Q: A helical phenylalanine stands out at this site on a KOW domain-containing protein from Burkholderiaceae. How does the starting nanobody meet it?

Target, possibly a single domain: MQVNTFRTGDKVMVVAKDEFYAYIDGWRGRVGSRDGLPDGYVRVECVDEGIDKQFFVPCDQVALLVGR

Starting nanobody: QVQLQESGGGLVQAGGSLRLSCAASGNIFDITAMGWYRQAPGKERELVAGIGTRGRTTYADSVKGRFTISRDNAKNTVYLQMNSLKPEDTAVYYCAVAILLRGPTISLKIYWGQGTQVTVSS

Backbone model:
């Protein structure tokens, strides 16, 4: 299990490893606050075409994106 | 508003088999995956098996070749056939469903059953 080293604001992408997260595989966002998260999870937040999206994703299914 | 009905657990000798079932009902419009996690005493909950709406499956390495997940789409029911059971498989098995929630914020939520005990004696 990857140690959770993400910081709030990090640019990230979901890299699903199981069917529970396959629907959001490849989705991009930023790391949100740790409030209310189970240990080992990351809050991934994004706005896509005016729609807010938020997902609680195991940290081993989230990858940092190099900023551009 | 989402109900998960688990069944099929129990006590079995090593080498034996059990079949778990989980039926989802209620506000289940956008199920994206179903499956099982398990938790043994003193350990963290772990994925056992998952199946997506298109039938793609994922298994934990420790159960590959012994467990088979399947789904009845008409009944929104998922099954776990557990063969060649080992004492290490002893745990509470939780049915899980992933549902896409549509509201002011779109999110993906995992709903959990109450759990069913599986005990494998040597």
């Amino acid at each position: 299990m990857q140690v959770n080293t993400f910081r709030t604001g990090d640019k990230v992408m979901v890299v699903a490893k199981d069917e529970f997260y396959a629907y959001i595989d490849g989705w991009r966002g930023r790391v949100g606050s740790r409030d209310g998260l189970p240990d080992g999870y990351v809050r991934v937040e994004c706005v896509d075409e005016g729609i807010d999206k938020q997902f609680f994703v195991p940290c081993d299914q989230v990858a940092l994106l190099v900023g551009r | 508003q989402v109900q998960l009905q688990e069944s099929g657990g129990g006590l079995v000798q090593a080498g034996g088999s059990l079949r778990l079932s989980c039926a989802a009902s209620g506000n289940i419009f956008d199920i994206t995956a179903m499956g099982w996690y398990r938790q043994a005493p003193g350990k963290e909950r772990e994925l056992v098996a998952g199946i997506g709406t298109r039938g793609r499956t994922t298994y934990a390495d420790s159960v590959k070749g012994r467990f088979t997940i399947s789904r009845d789409n008409a009944k929104n029911t998922v099954y776990l056939q557990m063969n060649s059971l080992k004492p290490e498989d002893t745990a509470v098995y939780y049915c899980a469903v992933a549902i896409l929630l549509r509201g002011p914020t779109i999110s993906l939520k995992i709903y959990w059953g109450q759990g069913t005990q599986v005990t494998v004696s040597s």

A: All structures and outcomes here are computed, not measured. Numbering runs sequentially along each chain, without an antibody scheme. That phenylalanine, target Phe20, is surrounded by binder Ala33, Tyr37, Leu47, Ala96 and Ile110. The binder's CDR3 loop also pairs with a target strand, through backbone hydrogen bonds from Ile106 to target Asp52 and Gln54.

Q: What does Thr105Met + Leu108Tyr do in the binder's CDR3?

A: It is predicted to impair binding, so the starting design remains the current lead. Thr105 lies along target Asp52, Lys53 and Gln54, and Leu108 against target Tyr21, Ile24 and Phe55. The variant cannot be placed reliably, leaving the cause open.

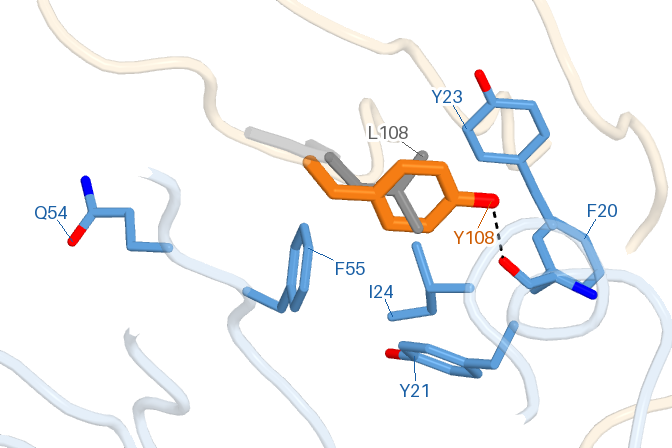
Leu108Tyr near target Phe20, Ile24 and Phe55, with the old side chain gray, the new one orange and target residues blue. Each close-up shows one of several predicted models, with close polar atoms joined by dashes; the description keeps to bonds found in a majority of the models.

Q: And Arg56Lys, in CDR2?

A: The swap is predicted to be neutral and is not kept. Lysine still touches target Glu19 but loses arginine's salt bridge to it, suggesting that this bridge adds little.

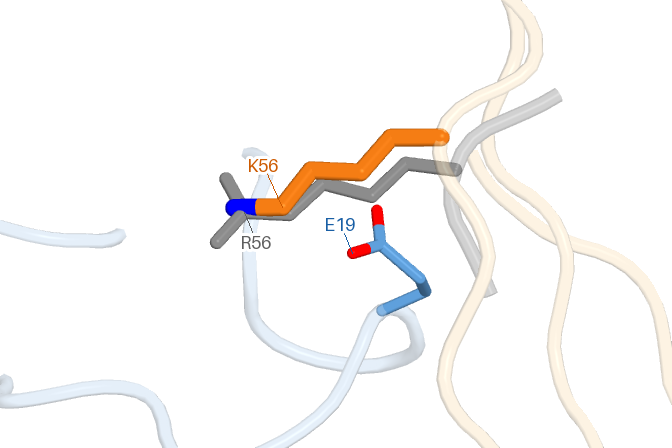
Arg56Lys beside target Glu19.

Q: What about Leu108Tyr + Ile110Val?

A: Predicted affinity rises sharply, making this the current lead. Tyr108 keeps leucine's contacts with target Ile24 and Phe55, trades Tyr21 for Tyr23, and hydrogen-bonds to the backbone of Phe20. Its own backbone pairs with target Gln54 and Phe56. The smaller Val110 touches target Tyr21 as well as Phe20.

Elsewhere, binder Ala98 meets target Phe20, Ser107 hydrogen-bonds to target Gln54, and Lys109 reaches target Phe56. Binder Leu47 and Thr58 leave target Asp18, and Arg56 leaves target Glu19. The two swaps together seem to seat CDR3 more fully along the strand.

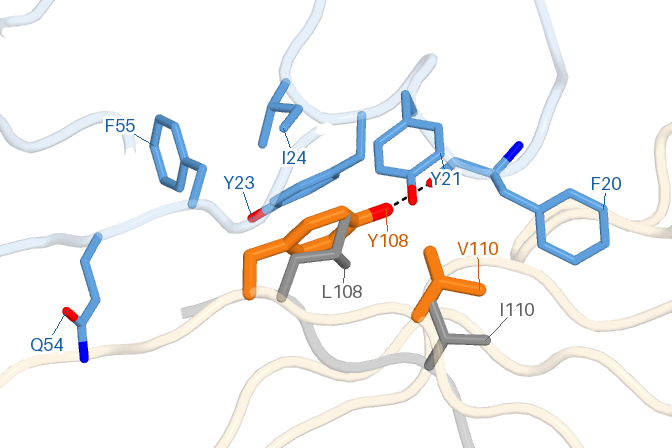
Leu108Tyr + Ile110Val among target Phe20, Tyr21, Tyr23 and Phe55.

Q: How does Thr32Ile fare in CDR1?

A: Predicted binding is essentially unchanged, and threonine stays. Either residue rests on target Tyr23, so extra hydrophobicity apparently offers little here. The variant also loses the contacts of binder Ala33 with target Glu19 and binder Ala98 with target Phe20.

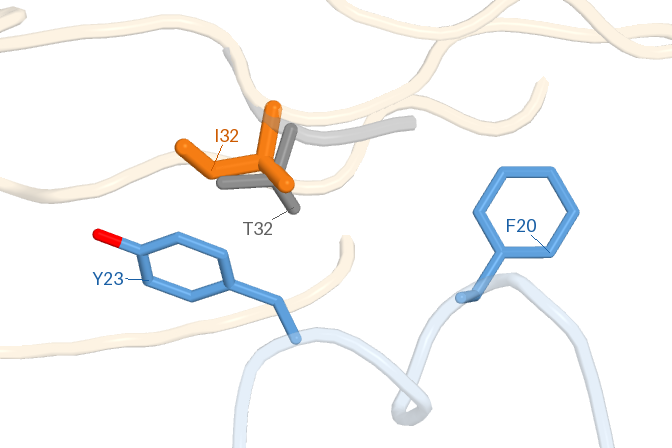
Thr32Ile near target Phe20 and Tyr23.

Q: What comes of Ala96Ile + Thr105Met + Lys109Ile?

A: This CDR3 combination is predicted to be beneficial and becomes the current lead. Position 96 still touches target Phe20, and 109 target Phe56. Met105 keeps target Asp52 and Gln54 but drops Lys53, while binder Ala33 leaves target Glu19. Nonpolar isoleucines may suit the aromatic rings better, though no single swap can be credited.

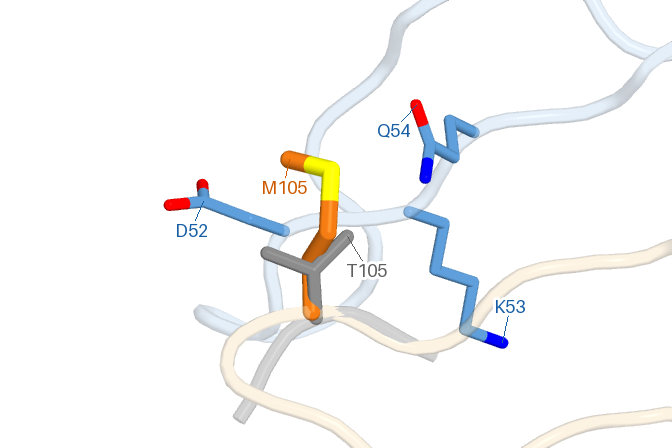
Thr105Met alongside target Asp52, Lys53 and Gln54.

Q: What if Val110Ile restores the original residue there?

A: Predicted affinity falls steeply, so valine stays. Val110 fits against target Phe20 and Tyr21, whereas isoleucine yields no dependable complex. Ile110 is accommodated alongside Leu108 at the start, so its extra carbon may be troublesome only in the arrangement that Tyr108 adopts. That would also fit the first variant.

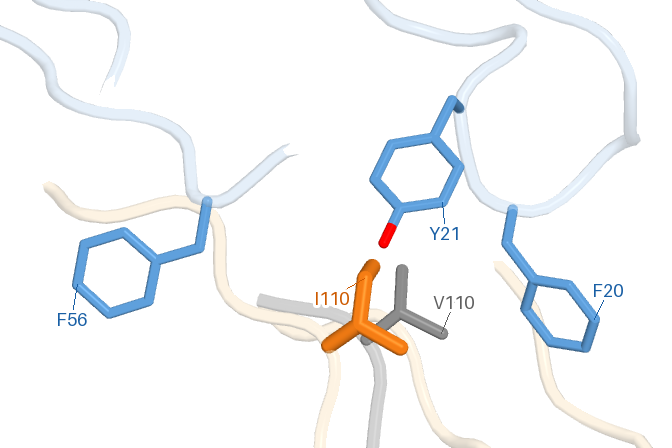
Val110Ile near target Phe20, Tyr21 and Phe56.

Q: And Ala33Leu + Val110Trp?

A: The pair is predicted to be strongly deleterious and is dropped. Ala33 in CDR1 and Val110 both touch target Phe20, and with larger replacements the binding geometry is uncertain. Crowding around the ring is plausible, from either swap.

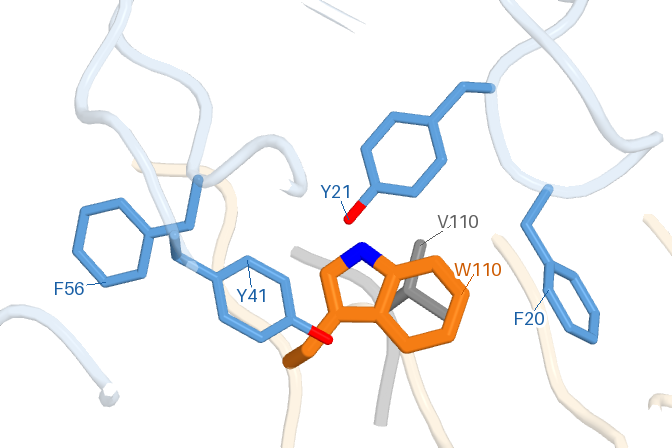
Val110Trp among target Phe20, Tyr21, Tyr41 and Phe56.

Q: What happens with Met34Val + Met105Asn + Ser107His?

A: Binding is predicted to be much impaired, and the current lead stands. Met34 only grazes target Phe20, Met105 lies against target Asp52 and Gln54, and Ser107 hydrogen-bonds to that glutamine. The strand contacts may be disturbed, but there is no trustworthy structure to show it.

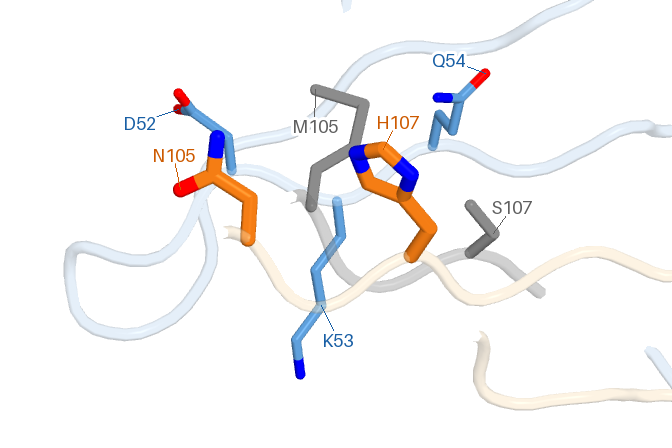
Met105Asn + Ser107His beside target Asp52, Lys53 and Gln54.

Q: How about Ala33Val + Tyr108Gly?

A: Predicted affinity drops a long way, and neither swap is kept. Val33 still touches target Phe20, though binder Ala98 no longer does. Gly108 preserves the backbone pairing but loses tyrosine's hydrogen bond to target Phe20 and its packing against Tyr23, Ile24 and Phe55. The missing side chain is a likely cause, although Val33 may contribute.

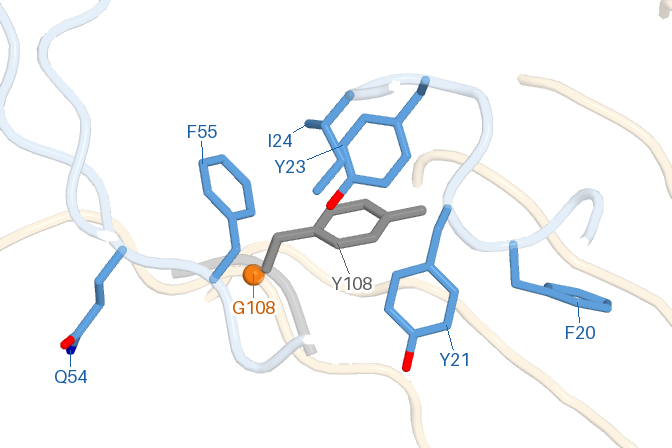
Tyr108Gly near target Phe20, Tyr23, Ile24 and Phe55.

Q: What does Ile96Arg do?

A: It is predicted to improve binding and joins the current lead. Arginine retains the contact with target Phe20 and adds a salt bridge to target Asp18, while binder Leu47 loses touch with Phe20. A long hydrocarbon stem with a positive tip seems well matched to a ring beside an acid.

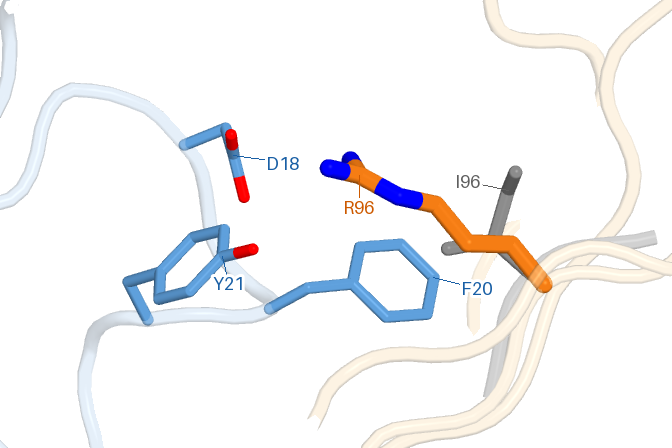
Ile96Arg with target Asp18, Phe20 and Tyr21.

Q: And Ala98Ile + Val110Phe?

A: A large fall in predicted affinity rules this variant out. Ala98 and Val110 both sit against target Phe20, and their replacements give no credible bound arrangement. Space again appears limited, though the two effects cannot be separated.

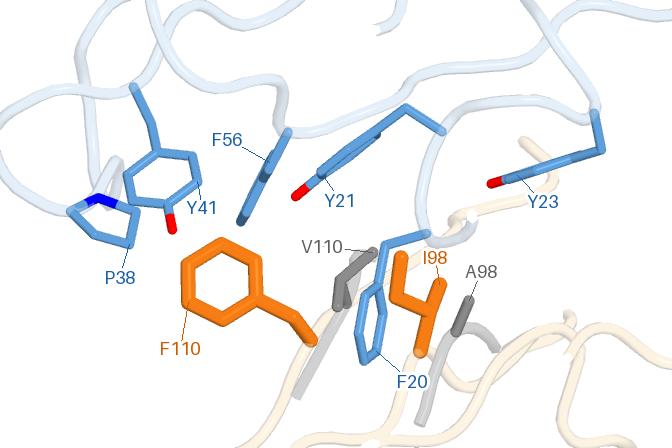
Ala98Ile + Val110Phe among target Phe20, Tyr21, Tyr23 and Phe56.

Q: What is the effect of Arg96Ala?

A: It is predicted to be deleterious, so arginine remains. Alanine touches target Phe20 but cannot form the salt bridge to Asp18, which supports the charge pair as the source of arginine's advantage.

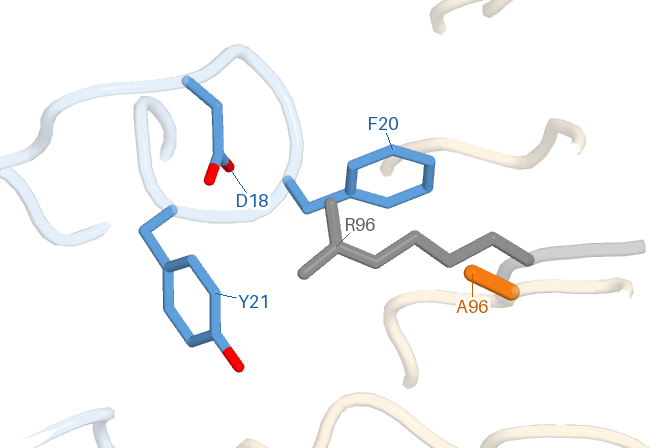
Arg96Ala with target Asp18, Phe20 and Tyr21.

Q: How does Met34Phe + Ser107Asn compare?

A: It is predicted to impair binding severely and is set aside. Phe34 brushes target Phe20 as methionine does, and Asn107, like serine, touches and hydrogen-bonds to target Gln54. These contacts do not explain the loss.

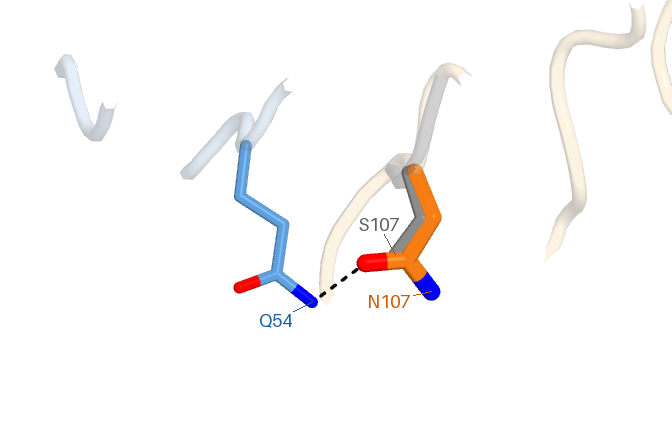
Ser107Asn beside target Gln54.

Q: What about Ala33His + Tyr108Trp?

A: Predicted affinity falls far below that of the current lead, which stays. Trp108 keeps target Tyr23 and Phe55 and exchanges Ile24 for Lys53, but lacks the hydrogen bonds to Phe20 and Phe56. His33 still meets target Phe20, while binder Ala98 and Leu100 lose target Phe20 and Tyr23, respectively. Either bulkier ring could be displacing CDR3.

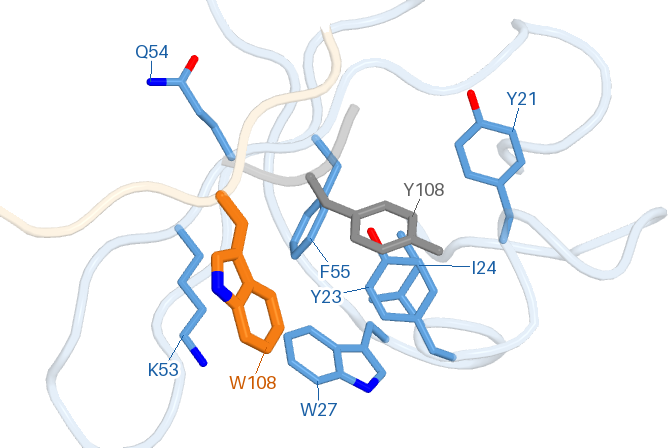
Tyr108Trp among target Tyr23, Ile24, Lys53 and Phe55.

Q: And Gly35Arg + Leu100Tyr + Tyr108Arg?

A: Together they are predicted to be highly deleterious, and none carries forward. Gly35 is just within reach of target Phe20, while Leu100 and Tyr108 both contact target Tyr23. Long, charged arginines may suit this largely nonpolar surface poorly, but the variant's placement is too uncertain to assign blame.

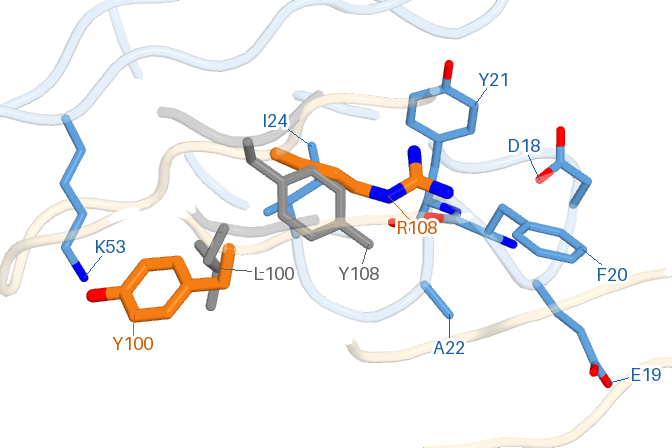
Leu100Tyr + Tyr108Arg, overlaid on the earlier design's pose, near target Phe20, Tyr21 and Ile24.

Q: What does Tyr108Phe do?

A: Predicted affinity falls sharply, so tyrosine is retained. Phenylalanine lacks only the hydroxyl, yet gives no reliable complex. This suggests that tyrosine's hydrogen bond to the backbone of target Phe20 helps hold this arrangement together.

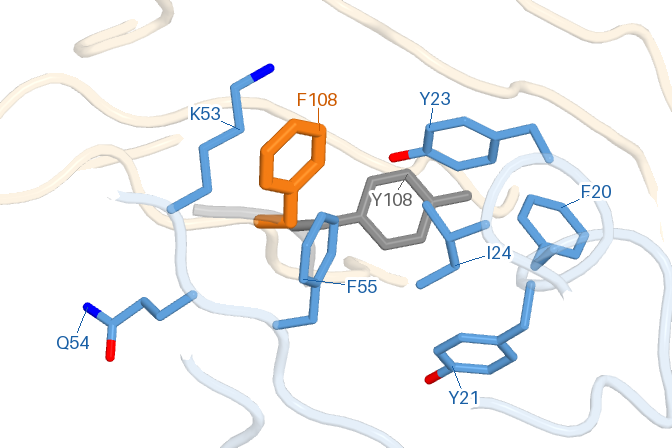
Tyr108Phe near target Phe20, Tyr23, Ile24 and Phe55.

Q: Which design comes out best overall?

A: The one carrying Ala96Arg + Thr105Met + Leu108Tyr + Lys109Ile + Ile110Val, with a confidently modelled interface and far better predicted binding than the start.

Its sequence: QVQLQESGGGLVQAGGSLRLSCAASGNIFDITAMGWYRQAPGKERELVAGIGTRGRTTYADSVKGRFTISRDNAKNTVYLQMNSLKPEDTAVYYCRVAILLRGPMISYIVYWGQGTQVTVSS

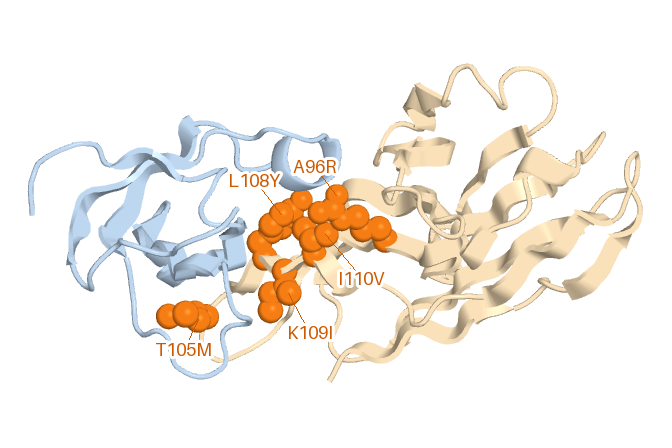
The whole final complex, with the target pale blue, the binder pale orange and side chains that differ from the start as orange spheres.

Q: So what does this target want from a binder?

A: The predictions favor a CDR3 that pairs with the target strand through the backbones of binder positions 106 and 108 while packing around target Phe20. The clearest preferences are tyrosine at 108, for its ring and hydroxyl; compact valine at 110 alongside it; and arginine at 96, to reach target Asp18. Binder Met105, Ser107 and Ile109 line the strand, though their individual value is unresolved.

The predictions argue against replacing Tyr108, even with another aromatic, enlarging Val110, or removing the charge at 96. Less certainly, since those swaps never come alone, they also discourage bulk at binder positions 33, 35 and 98, where small residues appear to leave room for target Phe20.